Mutating a minibinder against a Burkholderiaceae lysozyme

The target was a lysozyme from Burkholderiaceae, possibly one domain of a larger protein.

Target sequence: MKYSKQALDLAKEFEAASAPVLTAYKPFPTDPWTIGWGHTKAVHEHMTCTPEQAIEFLEEDLADAQNYVNLFVKIGISQDEFDALVDFVLNVGPTAFYHSTMLRLLNENDIDGAIDEFDKWDKSAGHVVAGLLRRREAERALFAQGAAPAGEHAPEPEAQS

Its site combined helical residues (Asp64, Asn67, Tyr68, Asn70, Leu71, Phe72, Pro94, Thr95, Tyr98, His99) with loop residues (Thr40, Lys41, Val73, Lys74). All structures and binding outcomes here were computed, and none was measured.

The 63-residue starting binder, and first incumbent: MELSWSEVDFDGLSERQLEQVLDWVTEQNGRVSAAEIEDFIDELLAAGDGDFPALAARRRRRR

The two are predicted to dock like this:
Amino acid sequence: MKYSKQALDLAKEFEAASAPVLTAYKPFPTDPWTIGWGHTKAVHEHMTCTPEQAIEFLEEDLADAQNYVNLFVKIGISQDEFDALVDFVLNVGPTAFYHSTMLRLLNENDIDGAIDEFDKWDKSAGHVVAGLLRRREAERALFAQGAAPAGEHAPEPEAQS
Amino acid sequence: MELSWSEVDFDGLSERQLEQVLDWVTEQNGRVSAAEIEDFIDELLAAGDGDFPALAARRRRRR
């Protein structure tokens, strides 16, 4: 699957203030150099970008996250579910997603269980971060919207027995 | 094609090996088949965790 504008808009809302960061910085001293909306790939001290390049970096990062969702999710999912997961993986990383209870429940076709896992991912360095919780709530709402109206998601038939 | 990406099995990989696969797929910009990903995984598993002559970490070549 490919991410839609929904994933891009969601990522923009939460990776930086409404404007991208145009000069490389470190969020914390041990973090990699970061530019645009959280882009770190091939970023170095004193690097700069335009707002247009910041969009290109974010799209590249979303494309990477989309690839990880396509690798790890074993069931058919809606576009809304996919876009929510792409933003989740962009933020938490593919290794954490691979090991998550969320992914396990999703691959077992326990959609309601997977929905309930989003809000548990509200910590950075062991501390609750309100901004992460808001992001999880937005992702959960989008994911759950894709699971409605029947409580089923896309075309993989469920084994009910 | 025989395999989709969703059919690739990551079981048995160490944390480091999983990261190597993900980094490799990222370096290819996702332009790899499921079969190529499985071949890469098979090489990682055969080499063991510490000594894999991965494409990204290459690497000694045989002469």
């Amino acid at each position: 699957m490919k991410y839609s504008k929904q994933a891009l808009d969601l990522a923009k809302e939460f990776e930086a203030a409404s404007a991208p960061v145009l000069t490389a910085y470190k969020p914390f001293p041990t973090d990699p150099w970061t530019i645009g909306w959280g882009h770190t790939k091939a970023v170095h001290e004193h690097m700069t970008c335009t707002p247009e390049q910041a969009i290109e970096f974010l799209e590249e990062d979303l494309a990477d996250a989309q690839n990880y969702v396509n690798l790890f999710v074993k069931i058919g999912i809606s576009q809304d579910e996919f876009d929510a997961l792409v933003d989740f993986v962009l933020n938490v990383g593919p290794t954490a997603f691979y090991h998550s209870t969320m992914l396990r429940l999703l691959n077992e076709n326990d959609i309601d269980g997977a929905i309930d896992e989003f809000d548990k991912w509200d910590k950075s360095a062991g501390h609750v971060v309100a901004g992460l919780l808001r992001r999880r709530e937005a992702e959960r709402a989008l994911f759950a919207q894709g699971a409605a109206p029947a409580g089923e998601h896309a075309p993989e038939p469920e084994a009910q027995s | 094609m025989e395999l989709s990406w969703s059919e690739v099995d990551f079981d048995g990989l160490s944390e480091r090996q999983l990261e190597q696969v993900l980094d490799w797929v990222t370096e290819q910009n996702g332009r790899v088949s499921a079969a190529e990903i499985e071949d890469f995984i098979d090489e990682l598993l055969a080499a063991g965790d510490g000594d894999f002559p991965a494409l990204a970490a290459r690497r000694r070549r045989r002469r």

1. D11N+L22R changed the binder's loop residue Asp11, which grazed the target's Tyr98, and Leu22 in helix 1, which lay against the target's Tyr68, Phe72 and Pro94. Predicted binding went down sharply, and the candidate could not be placed reliably. Pushing a charge into that hydrophobic patch was the likelier cause, though the mutations were not separated.

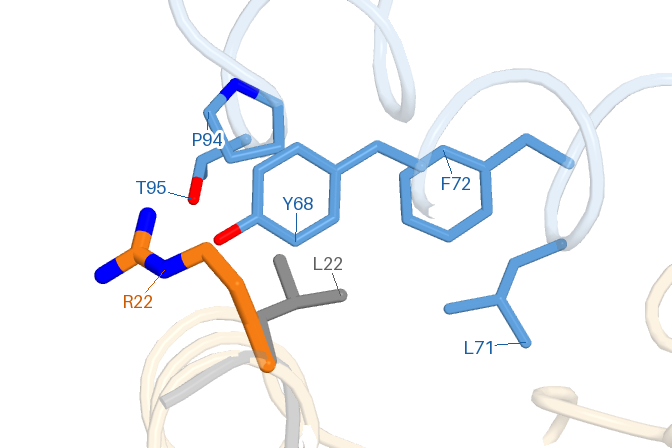
L22R laid onto the earlier pose by the target's Tyr68, Phe72 and Pro94, with the old side chain gray, the new one orange and target residues blue. Dashes in these pictures mark polar contacts in a single prediction; the text follows the consensus of the predictions, so the two can differ.

2. E2P+V32M replaced two binder loop residues, neither in lasting contact with the target. The binder with this pair was predicted to outbind the incumbent and took its place. The pose shifted, but Pro2 and Met32 also stayed clear of the target, so their contacts did not explain the gain.

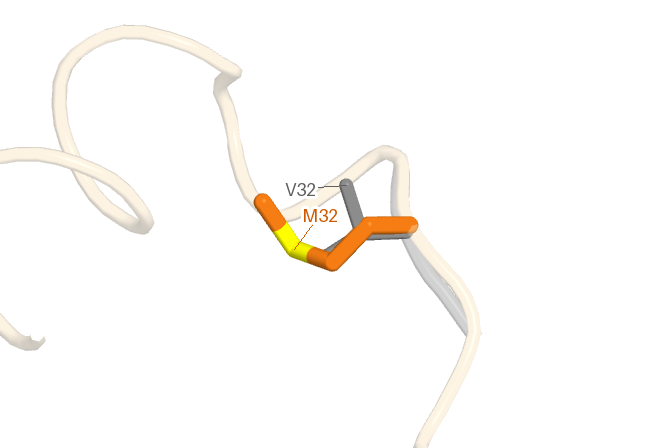
V32M, with no target residue near enough to draw.

3. F10W+G30L altered two binder loop residues: Phe10, nestled against the target's Leu71, Phe72 and Tyr98, and Gly30, which brushed its Asn67. In this variant, predicted recognition was far poorer than in the incumbent, with no dependable pose. The indole may have been too large, or the loop may have needed glycine's flexibility.

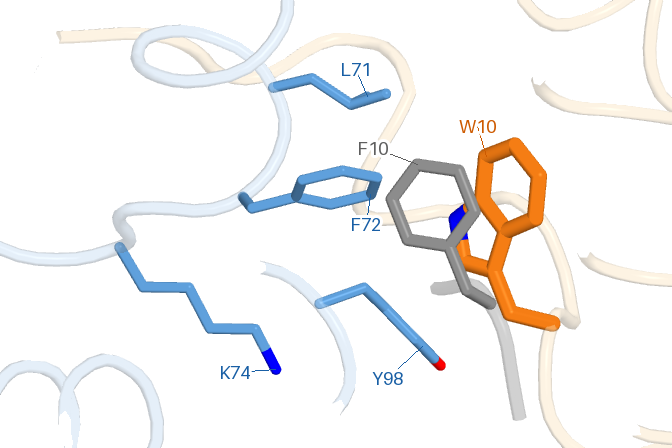
F10W beside the target's Leu71, Phe72, Lys74 and Tyr98.

4. V25K put lysine in helix 1, where the binder's valine lightly touched the target's Asn67 and Leu71. Predicted binding fell steeply, and no trustworthy complex emerged. Even with so little direct contact, the position probably lay too near the nonpolar surface for a long, charged side chain.

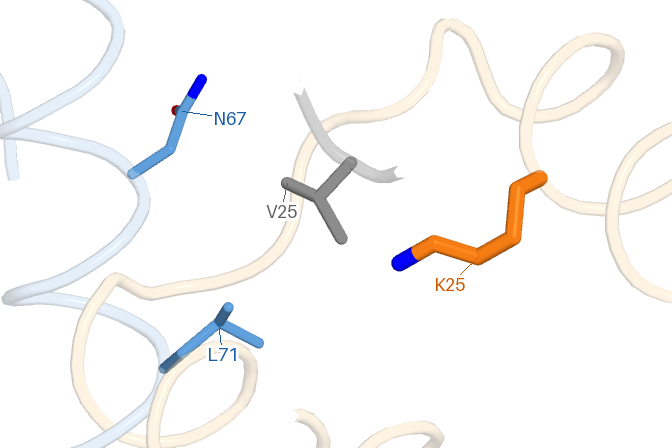
V25K laid onto the earlier pose near the target's Asn67 and Leu71.

5. E15P+L22A changed the binder's Glu15, hydrogen-bonded to the target's His99, and Leu22, seated on its Tyr68, Phe72 and Pro94. This candidate was predicted to underperform the incumbent badly, and its placement was uncertain. Proline cannot make glutamate's hydrogen bond and may have disturbed helix 1, while alanine would leave a cavity. Either could have sufficed.

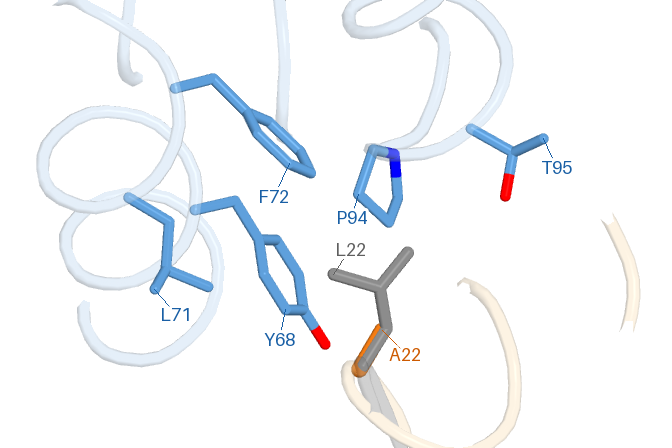
L22A laid onto the earlier pose by the target's Tyr68, Phe72 and Pro94.

6. S6D+L22M replaced the binder's loop residue Ser6, which touched the target's Lys74 and shared a backbone hydrogen bond with it, and again Leu22 on the hydrophobic patch. Modelled recognition was much weaker than the incumbent's, without a credible pose. Methionine may have fitted less snugly than branched leucine, but aspartate could equally have upset the loop.

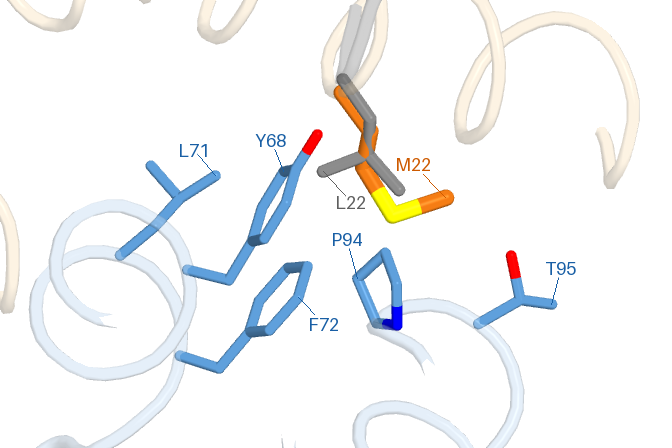
L22M among the target's Tyr68, Leu71, Phe72, Pro94 and Thr95.

7. L18F+E19I changed neighbors in the binder's helix 1. Leu18 rested on the target's Phe72 and Tyr98, while Glu19 just reached its Thr95. Expected binding dropped a long way, and the pose was unresolved. The ring may have crowded the target's aromatics, although isoleucine's share could not be separated.

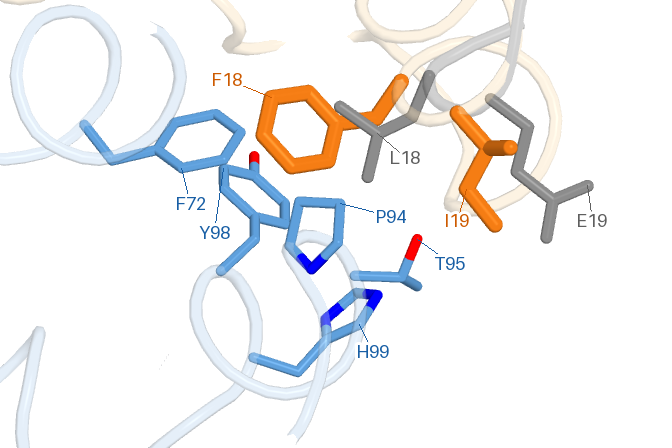
L18F+E19I laid onto the earlier pose near the target's Phe72, Thr95, Tyr98 and His99.

8. D23E+T26K also fell in helix 1. The binder's Asp23 had no persistent contact, whereas Thr26 hydrogen-bonded to the target's Tyr68 and met its Lys41 through packing and a backbone hydrogen bond. The candidate was predicted to outbind the incumbent and succeeded it. Glu23 only skimmed Tyr68, and Lys26 skimmed Lys41, Asp64 and Tyr68. However, the pose shifted, giving the binder's Leu22 a backbone hydrogen bond to Tyr68 and bringing its Val25 against that ring. This reseating plausibly explained the gain, with neither mutation individually credited.

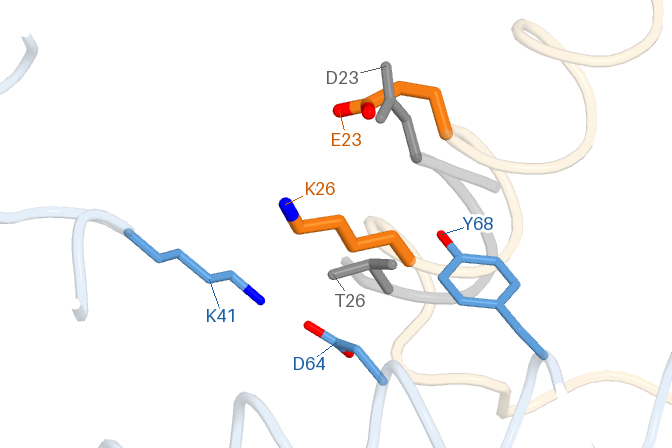
D23E+T26K near the target's Lys41, Asp64 and Tyr68.

9. E19D+R60A shortened the binder's Glu19, at the edge of the target's Thr95, and removed Arg60 in helix 3, which had no regular target contact. Predicted recognition was about equal to that of the incumbent, which stayed. Asp19 hydrogen-bonded to Thr95 and Ala60 made no contact. An exposed hydrogen bond competes with water, so this one may have added little.

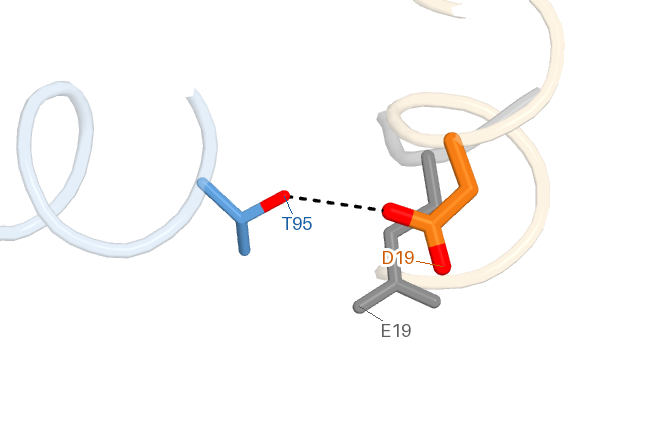
E19D beside the target's Thr95.

10. L18Q substituted glutamine for the binder leucine that now leaned on the target's Tyr98. Computed binding declined severely, and no convincing pose was found. An amide of similar size probably could not replace leucine's nonpolar contact with the ring.

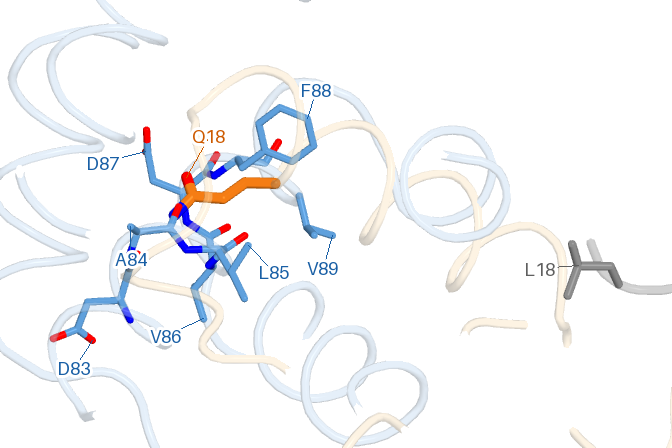
L18Q laid onto the earlier pose, with target residues Asp83 through Val89 drawn.

11. R63E reversed the charge of the binder's last residue, which had no sustained target contact. The binder with R63E roughly matched the incumbent in predicted binding and was not kept. Glu63 remained out of contact too, suggesting that charge here mattered little.

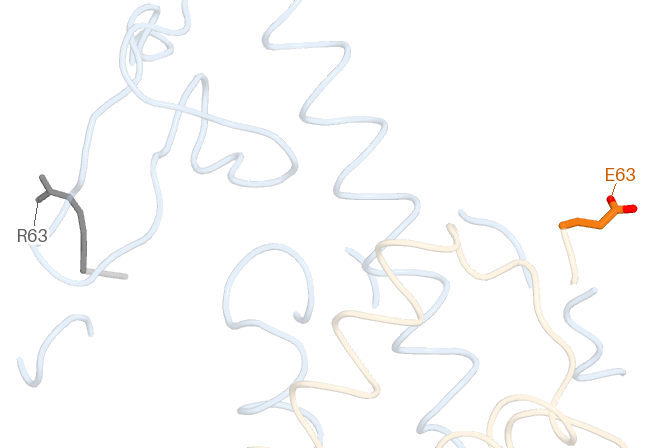
R63E with the old binder laid onto the new pose and no target residue close enough to show.

12. F10L exchanged the binder's loop phenylalanine, lying against the target's Leu71, Phe72 and Tyr98, for leucine. Predicted recognition improved over the incumbent, and the mutation was carried forward. Leu10 kept the same partners, so the benefit presumably came from fit. A preference for a compact hydrophobe would also agree with the poor result for the Trp10 candidate.

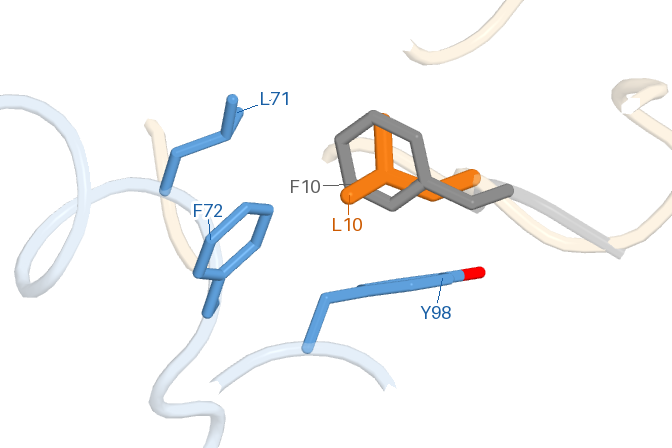
F10L against the target's Leu71, Phe72 and Tyr98.

13. W5Y changed the binder's loop tryptophan, which spanned the target's Asn67, Asn70 and Leu71. Predicted binding went down heavily. Tyr5 retained only Asn70. Although the binder's Leu22 gained contact with the target's Thr95, Ser6 lost its backbone hydrogen bond to Lys74, and Asn29 its hydrogen bond to Lys41. The broad indole seemed necessary to cover this surface and steady the binder.

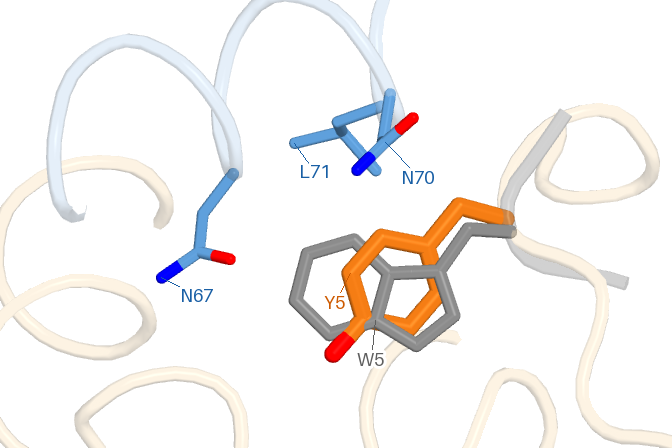
W5Y by the target's Asn67, Asn70 and Leu71.

14. S6A+S33T altered two binder loop serines: Ser6, with its backbone hydrogen bond to the target's Lys74, and Ser33, which lacked stable contact. The candidate was modelled as about level with the incumbent and was not adopted. Ala6 touched Lys74 without the hydrogen bond, Thr33 stayed clear, and the binder's Glu15 lost its packing against His99. Meanwhile, the binder's Met1 and Leu3 reached the target's Met1, and its Met1 formed a backbone hydrogen bond with the target's Ile77. Gains and losses may have cancelled.

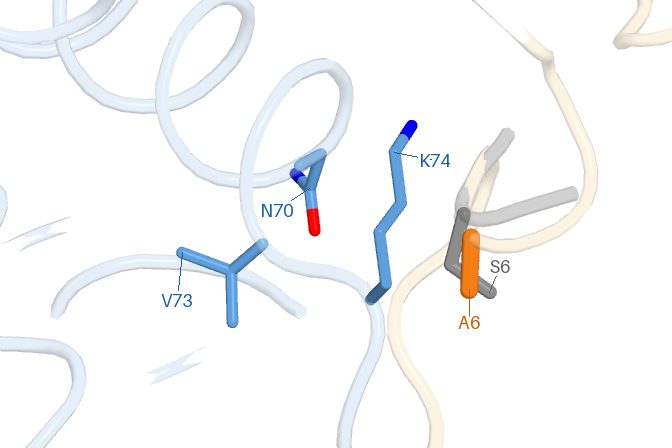
S6A near the target's Asn70, Val73 and Lys74.

15. L18F, this time alone, enlarged the binder leucine resting on the target's Tyr98. Predicted recognition was far below the incumbent's. Phe18 reached both Phe72 and Tyr98, but the binder's Glu15 lost its hydrogen bond and packing with the target's His99. The ring probably wedged that end of helix 1 away. Together with L18Q, this suggested that both shape and hydrophobicity mattered.

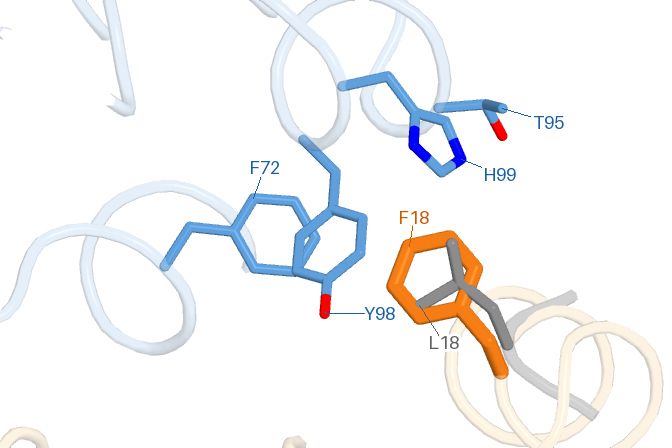
L18F among the target's Phe72, Thr95, Tyr98 and His99.

16. L18F+I37V combined that replacement of Leu18, next to the target's Tyr98, with trimming the binder's Ile37 in helix 2, which lay on the target's Leu71. Expected binding dropped markedly. Phe18 again met Phe72 and Tyr98, while Val37 scarcely reached Leu71. In the shifted pose, the binder's Met32 gained the target's Asn67 and Trp5 lost it, and the Ser6–Lys74 and Glu15–His99 hydrogen bonds disappeared. L18F alone had been enough for a large loss, leaving valine's effect uncertain.

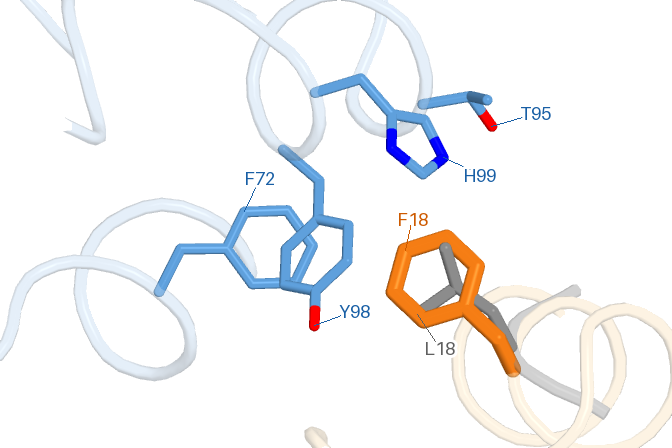
L18F from the L18F+I37V candidate, beside the target's Phe72, Thr95, Tyr98 and His99.

The best design overall was candidate 12, carrying E2P+F10L+D23E+T26K+V32M. It was predicted to bind far better than the starting binder, with a confidently modelled interface.

Final sequence: MPLSWSEVDLDGLSERQLEQVLEWVKEQNGRMSAAEIEDFIDELLAAGDGDFPALAARRRRRR

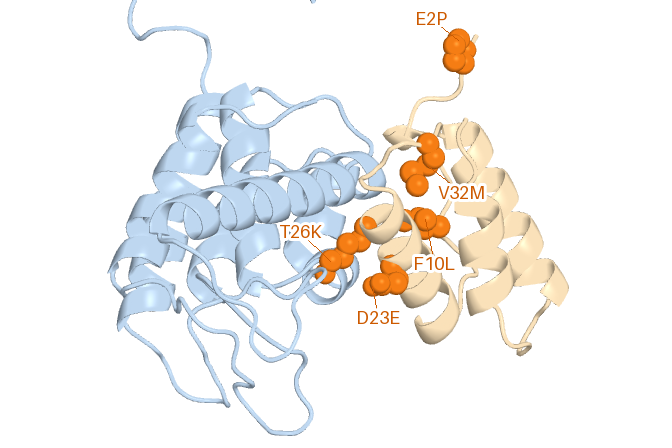
The final complex, with the target pale blue, the binder pale orange and side chains that differ from the start as orange spheres.

For this target, the predictions favored well-fitted hydrophobic side chains across Tyr68, Leu71, Phe72, Pro94 and Tyr98. In the binder, that meant leucine at 10 and 18, valine at 25 and tryptophan at 5, with Val8 and Ile37 also covering the target's Leu71. Leucine at 22 appeared important, though it was only ever replaced alongside another mutation.

Polar contacts framed this core. The binder's Glu15 bonded to the target's His99, Ser6 and Val8 made backbone hydrogen bonds to Lys74, Leu22 made one to Tyr68, and Lys26 and Asn29 engaged Lys41. Glu23 with Lys26, and Pro2 with Met32, were favored as pairs, while the changes tried at 60 and 63 seemed immaterial.

The predictions argued against phenylalanine or glutamine at 18, lysine at 25 and tyrosine at 5, and less directly against tryptophan at 10 or replacing Leu22. An added hydrogen bond or aromatic contact did not by itself raise predicted binding; the fit to the hydrophobic patch appeared to matter more.